# Edits to a minibinder against the Defective in cullin neddylation protein

The target is the Defective in cullin neddylation protein from Triticinae, possibly a single domain of it.

Target sequence: MHKLGRGSRDKVQQFMAITGASEKVALQALKASDWHLEGSFDYFYSQPQISVTNSRHLEDLYSRYKERDADMIMVEGTSQLCNDLLVDPQDVVMLVISWHMKAATMCEFTRQEFIDGLQSIGVDSIEKLREKLPSLRAEIKDDSKFPFLCETGYLYMTT

Starting binder sequence: SILEELIEGYLRGENFWDVVPRLLSRSGPSSEAIFYAAYEFWNLAFRSSRRELRRILRRRRRRSQ

The two are predicted to dock like this:
Amino acid sequence: MHKLGRGSRDKVQQFMAITGASEKVALQALKASDWHLEGSFDYFYSQPQISVTNSRHLEDLYSRYKERDADMIMVEGTSQLCNDLLVDPQDVVMLVISWHMKAATMCEFTRQEFIDGLQSIGVDSIEKLREKLPSLRAEIKDDSKFPFLCETGYLYMTT
Amino acid sequence: SILEELIEGYLRGENFWDVVPRLLSRSGPSSEAIFYAAYEFWNLAFRSSRRELRRILRRRRRRSQ
């Protein structure tokens, strides 16, 4: 067990504010990266929850939908994702997926947003994601999830 | 309105996670109301250009005046 100094505590708080991760996950990533904040983001986004999802499968999936000339998924790739999921782009489940990805821009996903979102859902294939759609739709009726997700980066850091 | 705030933030290039906490800090809108406004915004953003969104925003403001 490590007693955290002030500088280390600041790094934990910054990590949690940016990623939305728990303190336990933040400590794991920071310790794995020798307390270098930039390296801890690389560790977290490249290896999150590896026991549940396969990172090679996630990378392959991202590559399927990304823009040819940019490192992100845009509206066309999002439309293709909807087609593969057999959902209408107007289906509310797409907003729930965007919520899990913490997508900064609507209908677009960075590499880290997409991969982290799928890891948060606990899937690494289109088939597994399709099987999750009913439970993802049900999340919109759970008020505790929406406020928790929206407040994770701000309230946790201040309390 | 909540929808108009989301459209404005998007047109300014504001991160969605900056807009949502600002809305949550106001007395009035519930998290459910913010969620349904975000859903409505998702549908507009998916099929509308930034120019079309700016036009929609201007029309809504004229009606509310």
């Amino acid at each position: 067990m490590h007693k955290l100094g002030r500088g280390s505590r600041d790094k934990v708080q910054q990590f949690m504010a940016i990623t939305g991760a728990s303190e336990k996950v933040a400590l794991q990533a920071l310790k794995a990266s020798d307390w270098h904040l930039e390296g801890s983001f690389d560790y977290f986004y490249s290896q999150p929850q590896i026991s549940v999802t396969n990172s090679r499968h996630l990378e392959d999936l991202y590559s399927r939908y990304k823009e040819r000339d940019a490192d992100m998924i845009m509206v066309e790739g999002t439309s293709q994702l909807c087609n593969d999921l057999l959902v209408d782009p107007q289906d509310v489940v797409m907003l729930v997926i965007s919520w899990h990805m913490k997508a900064a821009t609507m209908c677009e996903f960075t590499r880290q947003e997409f991969i982290d979102g799928l890891q948060s859902i606990g899937v690494d294939s289109i088939e597994k994601l399709r099987e999750k759609l009913p439970s993802l739709r049900a999340e919109i009726k759970d008020d505790s999830k929406f406020p928790f997700l929206c407040e994770t980066g701000y309230l946790y850091m201040t309390t | 309105s909540i929808l108009e705030e989301l459209i404005e933030g998007y047109l300014r290039g504001e991160n969605f996670w900056d807009v949502v906490p600002r809305l949550l800090s106001r007395s009035g809108p519930s998290s459910e109301a913010i969620f349904y406004a975000a859903y409505e915004f998702w549908n507009l953003a998916f099929r509308s250009s930034r120019r079309e969104l700016r036009r929609i925003l201007r029309r809504r403001r004229r009606r509310s005046q």

All structures and outcomes below are computational predictions about the binding interface, not measurements.

## Ile34→Leu + Tyr39→Phe + Phe46→Glu

In the starting binder, the first template, these residues all lie in helix 3. Ile34 rests on target Phe146, Tyr39 touches target Val92 and hydrogen-bonds to the Gln90 backbone, and Phe46 lies against target Val75, Ser79, Pro89 and Cys107. The mutant is predicted to bind worse than the template, and no reliable complex emerges. A carboxylate in the largely nonpolar site of Phe46 is a plausible cause, although the edits are not separated.

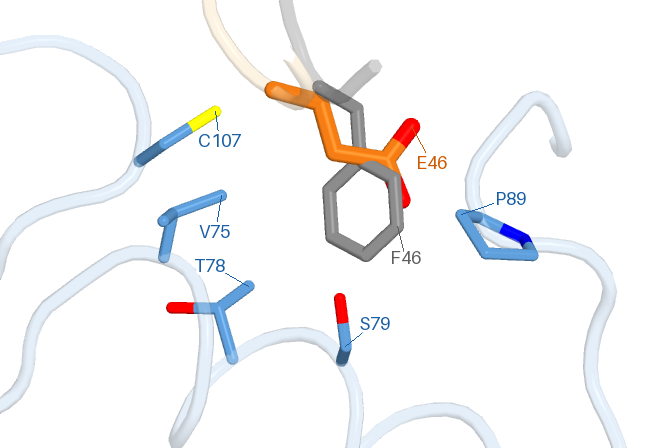
Phe46→Glu near target Val75, Thr78, Ser79, Pro89 and Cys107, with the old side chain gray, the new one orange and target residues blue. Throughout, dashed lines are the polar contacts of just the one model drawn; the description keeps to bonds found in a majority of the models.

## Glu32→Ala

Binder Glu32, in helix 3, sits near the like-charged target Asp143. Its replacement gives no predicted change in binding. Ala32 grazes target Gly153, while binder Phe35 and Tyr36 pick up target Tyr154 and Met157, respectively. The charge repulsion appears to cost little, and the template is kept.

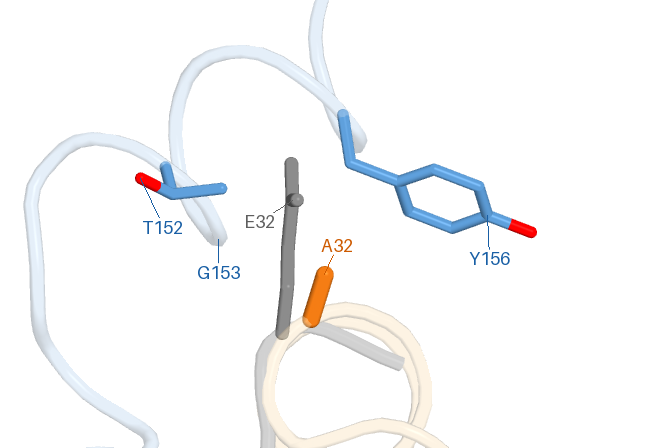
Glu32→Ala near target Thr152, Gly153 and Tyr156, with the old binder superposed on the new pose.

## Ala38→Leu

Binder Ala38, in helix 3, contacts target Leu95. With leucine here, the binder is modelled to hold the target about as firmly. Leu38 meets target Phe148 instead, apparently trading one hydrophobic contact for another. The edit is not retained.

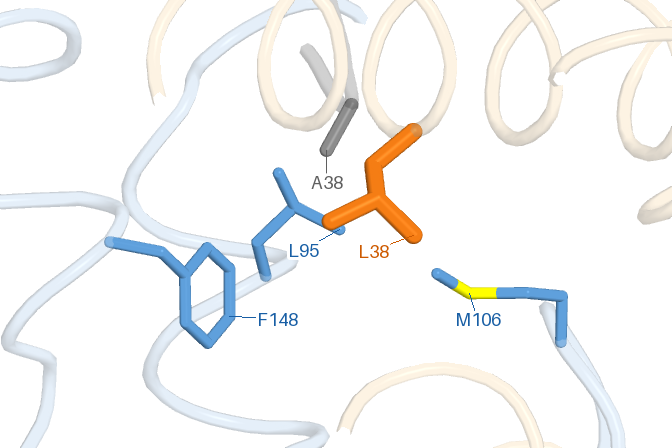
Ala38→Leu with target Leu95, Met106 and Phe148.

## Trp42→Ile

Binder Trp42, in helix 3, nestles among target Thr78, Met94, Leu95, Ser98, Met106 and Cys107 and hydrogen-bonds to the Pro89 backbone. One would expect this mutant to bind more weakly than the template, and its placement on the target is uncertain. Isoleucine is hydrophobic, but it has neither the indole's breadth nor its NH donor, so it probably leaves the pocket underfilled.

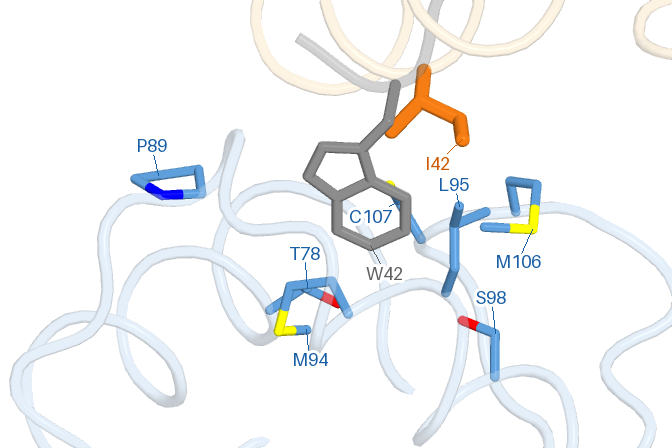
Trp42→Ile with target Thr78, Pro89, Met94, Leu95, Ser98, Met106 and Cys107.

## Val20→Ala + Ser31→Arg + Phe46→Val

Binder Val20, in helix 2, brushes target Cys150. In helix 3, Ser31 touches target Phe146, and Phe46 covers the patch around target Val75 and Pro89. The mutant is predicted to stick less well than the template and has no dependable pose. Valine may be too short to replace the ring at position 46, though the other edits could contribute.

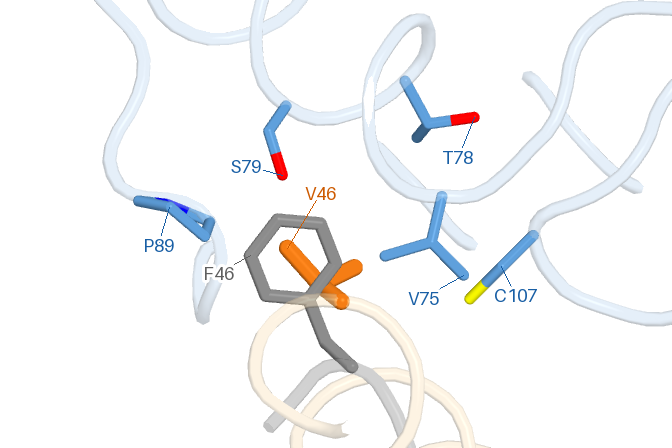
Phe46→Val with target Val75, Thr78, Ser79, Pro89 and Cys107.

## Asn15→His + Ser31→Arg + Tyr36→Gly

Binder Asn15, in the loop before helix 2, contacts target Ala104. Ser31 touches target Phe146, and Tyr36, in helix 3, has no consistent partner. Computed binding improves, and this mutant becomes the template.

His15 keeps Ala104 and adds a hydrogen bond to the target Lys102 backbone, while binder Trp17 gains one to the target Ser98 backbone. Arg31 only skims target Phe148 and Cys150, and Gly36 makes no lasting contact. The added bonds may explain the gain, but no single edit can be credited.

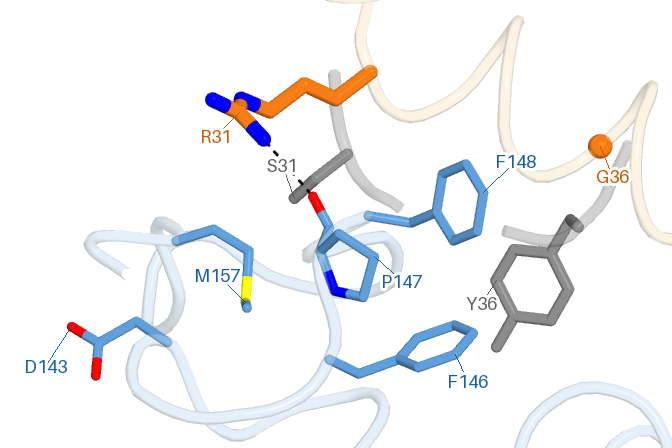
Ser31→Arg + Tyr36→Gly near target Asp143, Phe146, Pro147, Phe148 and Met157.

## Tyr10→His + Phe46→Tyr

Binder Tyr10, in helix 1, leans on target Thr105, and Phe46 contacts target Val75, Ser79, Pro89 and Cys107. The predicted result is better binding, and both edits enter the template. Tyr46 preserves the ring's contacts and hydrogen-bonds to target Ser79, His10 is left just brushing Thr105, and binder Trp42 regains contact with target Ser98. A hydroxyl suits the polar edge of this patch, although its effect is not isolated.

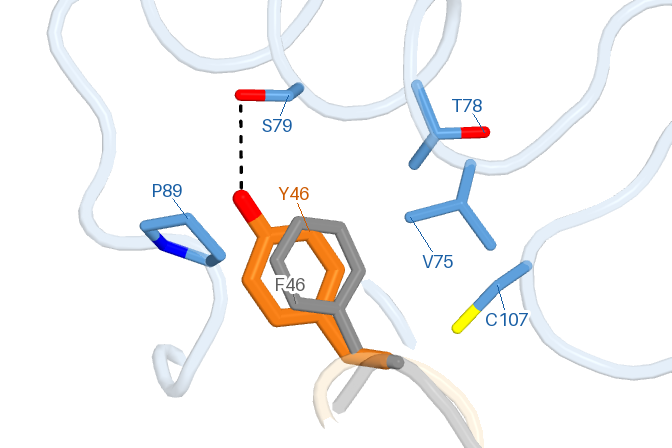
Phe46→Tyr with target Val75, Thr78, Ser79, Pro89 and Cys107.

## Phe16→Tyr + Tyr39→His + Ala45→Asn

Binder Phe16, in helix 2, rests on target Met106 and shares a backbone hydrogen bond with target Ala104. Tyr39 engages target Gln90 and Val92, and Ala45, in helix 3, lightly touches target Val75, Met106 and Cys107. The mutant is a far worse predicted binder, with no trustworthy bound arrangement. Polar groups at positions 16 and 45 may be poorly accommodated beside Met106, but the responsible edit is unknown.

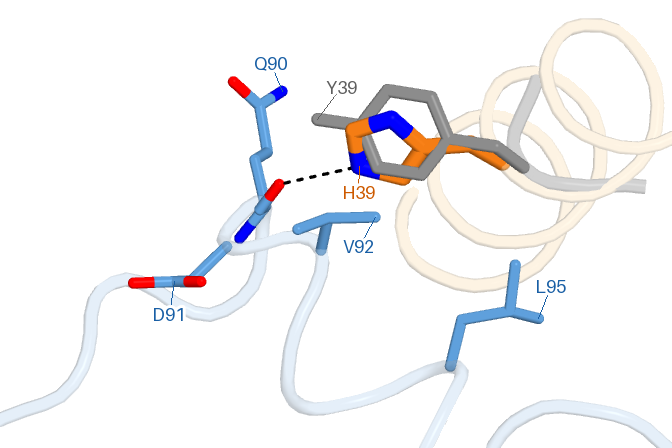
Tyr39→His with target Gln90, Asp91, Val92 and Leu95.

## His15→Asn + Tyr39→Gln + Tyr46→Phe

Binder His15, Tyr39 and Tyr46 hydrogen-bond to the target's Lys102 backbone, Gln90 backbone and Ser79, respectively. With these edits, the modelled grip is about as firm as before, and the template stays. Gln39 keeps the Gln90 bond and the contact with target Val92. Asn15 and Phe46 keep their packing but lose their hydrogen bonds, which suggests that neither bond is essential.

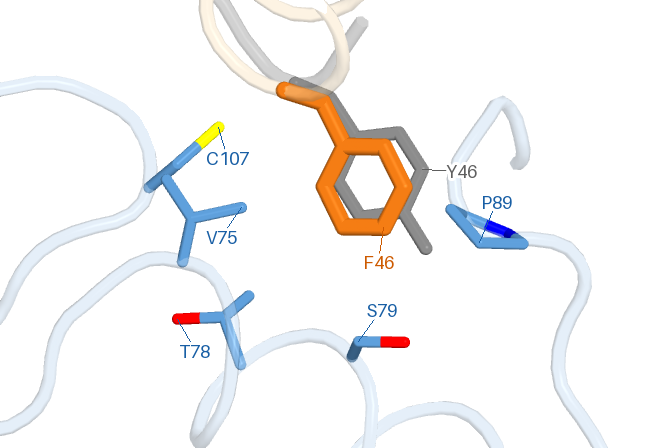
Tyr46→Phe with target Val75, Thr78, Ser79, Pro89 and Cys107.

## Ala38→Leu on the updated template

Binder Ala38 now makes only glancing contact with target Leu95. This mutant is expected to bind more weakly than the template. Leu38 likewise just grazes Leu95, so the added bulk brings no new packing. The contacts do not explain why an edit tolerated in the starting binder is costly here.

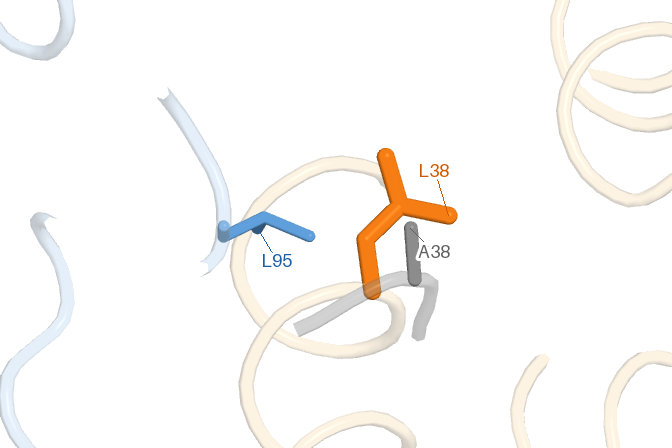
Ala38→Leu beside target Leu95.

## Phe35→Ser

Binder Phe35, in helix 3, fits against target Leu95, Ile140 and Phe146. The serine mutant is predicted to adhere less well than the template. Ser35 instead touches target Leu149 and Gly153 and hydrogen-bonds to the Cys150 backbone. Binder Leu24 reaches target Phe148, and binder Arg31 forms a salt bridge with target Asp143 and a hydrogen bond to the Phe146 backbone. These gains apparently cannot replace an aromatic ring in a hydrophobic site.

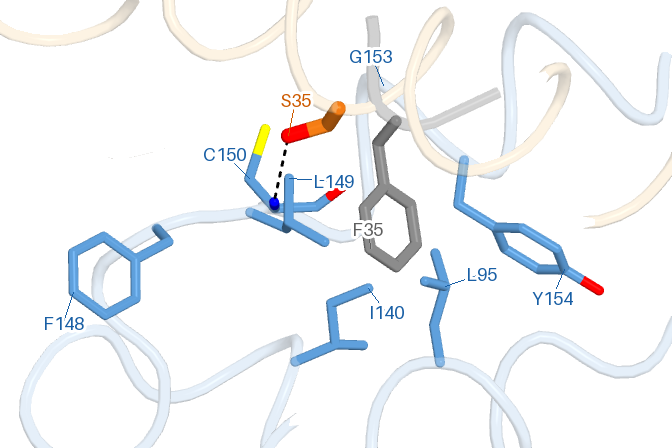
Phe35→Ser with target Leu95, Ile140, Phe148, Leu149, Cys150, Gly153 and Tyr154.

## Trp17→Gln + Pro21→Arg + Phe35→Trp

Binder Trp17, in helix 2, spans target Leu95, Ser98, Trp99, Lys102, Ala103 and Met106, hydrogen-bonding to the Ser98 and Ala103 backbones. Pro21, in the same helix, has no regular partner, and Phe35 occupies the site at target Ile140. Predicted binding deteriorates, and the binder shifts on the target.

Gln17 retains target Trp99 and Lys102, bonding to the Trp99 backbone, and binder Phe16 and Val20 also move onto Trp99. Trp35 contacts only target Phe148, and Arg21 stays unengaged. Either lost set of aromatic contacts could account for the decline.

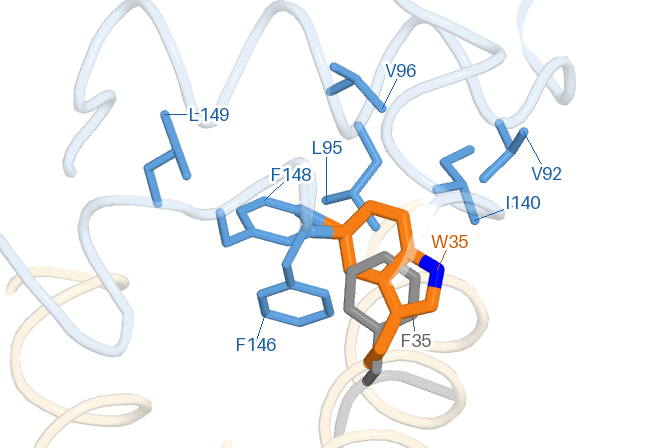
Phe35→Trp with target Val92, Leu95, Val96, Ile140, Phe146, Phe148 and Leu149.

## Tyr39→Lys

Binder Tyr39 lies against target Gln90 and Val92 and hydrogen-bonds to the Gln90 backbone. The mutant is computed to be roughly equivalent to the template and is not carried forward. Lys39 keeps only Val92, presumably through its aliphatic stem, so the ring and its hydrogen bond seem dispensable.

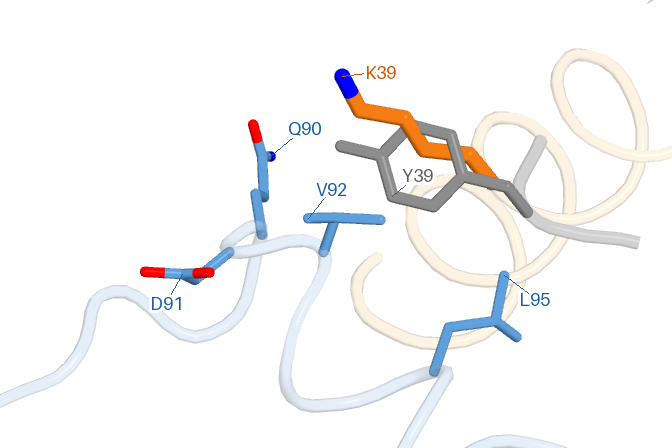
Tyr39→Lys with target Gln90, Asp91, Val92 and Leu95.

## Pro21→Glu

Binder Pro21 lies within helix 2 and makes no persistent contact with the target. Glutamate gives a better predicted binder, which becomes the template. Glu21 has no steady partner either, but binder Leu24 gains target Phe148, while Trp17 loses its packing against target Ala103. The effect is probably indirect: proline lacks a backbone NH, and removing it may let the helix settle more favorably.

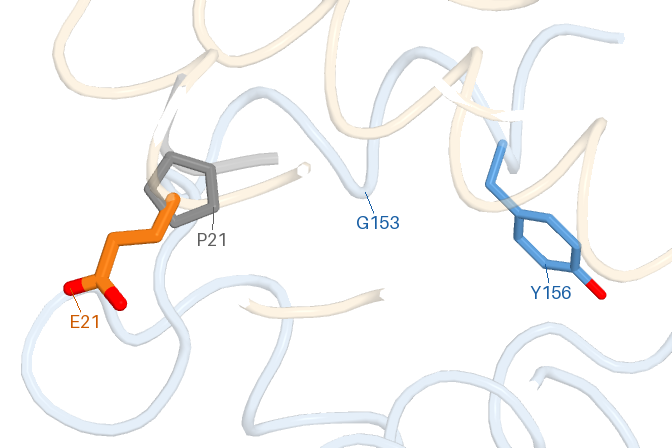
Pro21→Glu near target Gly153 and Tyr156.

## His15→Asn + Phe16→Ile + Ala38→Leu

Binder His15 bonds to the target Lys102 backbone, Phe16 engages target Ala104 and Met106, and Ala38 skims target Leu95. In the model, this mutant holds the target less firmly than the template. Ile16 keeps both partners and Leu38 presses on Leu95, but Asn15 lacks the Lys102 bond, and binder Trp17 loses target Leu95 and its bond to Ser98. Leu38 may crowd Trp17, though the edits are confounded.

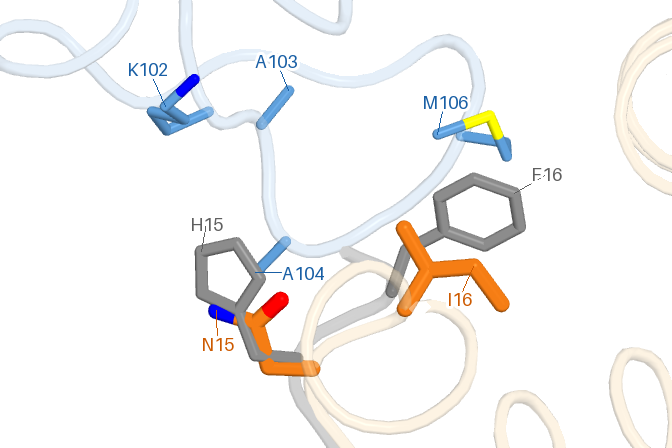
Phe16→Ile + His15→Asn with target Lys102, Ala103, Ala104 and Met106.

## Asn43→Val

Binder Asn43, in helix 3, touches target Gln90. One would expect the valine mutant to bind about as tightly as the template, which is kept. Val43 maintains that contact, and binder Arg31 adds packing on target Phe148 and a hydrogen bond to the Pro147 backbone. Position 43 evidently needs no polar group.

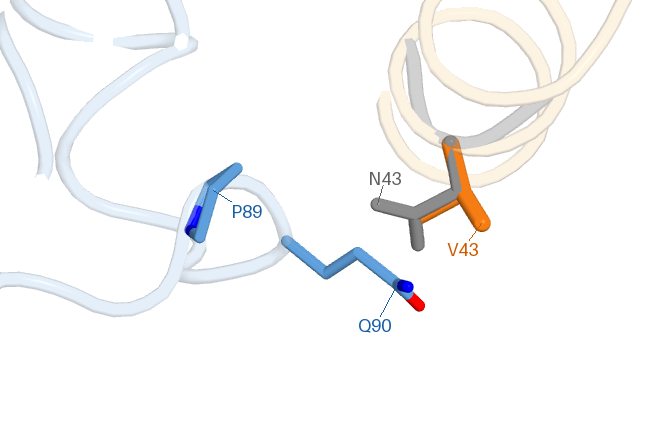
Asn43→Val with target Pro89 and Gln90.

## Leu23→Val + Ala38→Leu

Binder Leu23, in helix 2, has no stable target contact, and Ala38 sits lightly against target Leu95. The mutant is predicted to stick far less well than the template. Val23 stays clear of the target, Leu38 turns to target Phe148, and binder Trp17 and Trp42 lose, respectively, a hydrogen bond and packing with target Ser98. Leu38 may unseat the tryptophans in this template, and Val23 may disturb the binder's own fold.

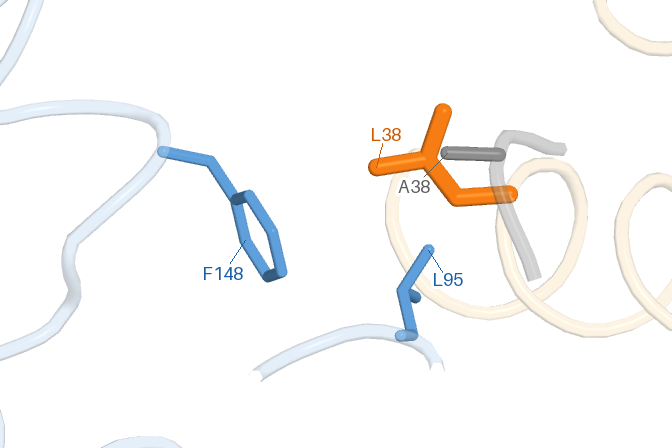
Ala38→Leu with target Leu95 and Phe148.

## Glu14→Gln + Phe41→Leu

Binder Glu14, in the loop before helix 2, grazes target Ala104, and Phe41, in helix 3, rests on target Met106. Modelled binding holds steady, and the template is unchanged. Both contacts survive, suggesting that position 14 needs no charge and that an aliphatic side chain serves Met106 adequately.

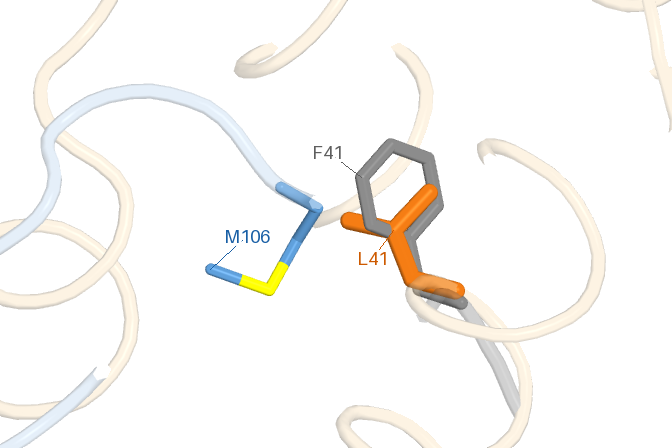
Phe41→Leu beside target Met106.

## The best design

The best design carries Tyr10→His + Asn15→His + Pro21→Glu + Ser31→Arg + Tyr36→Gly + Phe46→Tyr. It is predicted to bind far better than the starting binder, with a confidently modelled interface.

Final binder sequence: SILEELIEGHLRGEHFWDVVERLLSRSGPSREAIFGAAYEFWNLAYRSSRRELRRILRRRRRRSQ

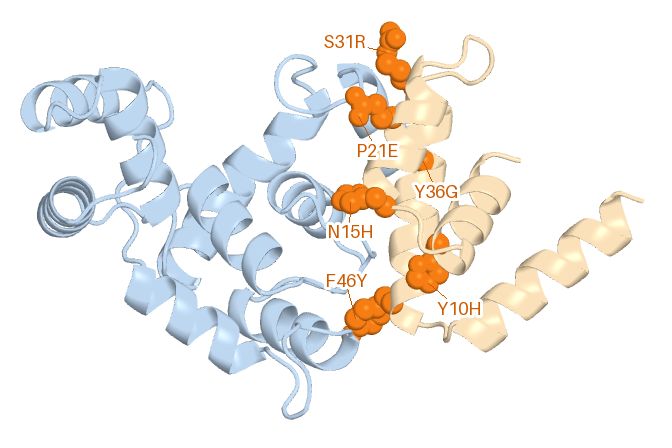
The whole final complex, with the target pale blue, the binder pale orange and side chains that differ from the start as orange spheres.

## What the predictions favor

The predictions favor aromatic side chains in the target's hydrophobic sites. Binder Trp42 fills the pocket around target Met94 and Met106 and bonds to the Pro89 backbone, and binder Phe35 covers target Val92, Leu95, Ile140 and Phe146. Single edits support both. Combined edits point, less directly, to Trp17 against target Ser98 and Trp99, and to tyrosine or phenylalanine at position 46 against target Val75 and Pro89.

Binder Phe16 and Phe41 supply nonpolar cover for target Met106, with leucine tolerated at 41, and the position 16 backbone pairs with target Ala104. Helix 2 fares better with glutamate than proline at 21, and its Val20 and Leu24 reach target Phe148. Positions 32, 39 and 43 accept quite different side chains.

The predictions argue against shrinking Trp42 or Phe35 and against leucine at 38, which is neutral at best. Glutamate or valine at 46, glutamine at 17 and tryptophan at 35 are also suspect, although each appears only alongside other edits.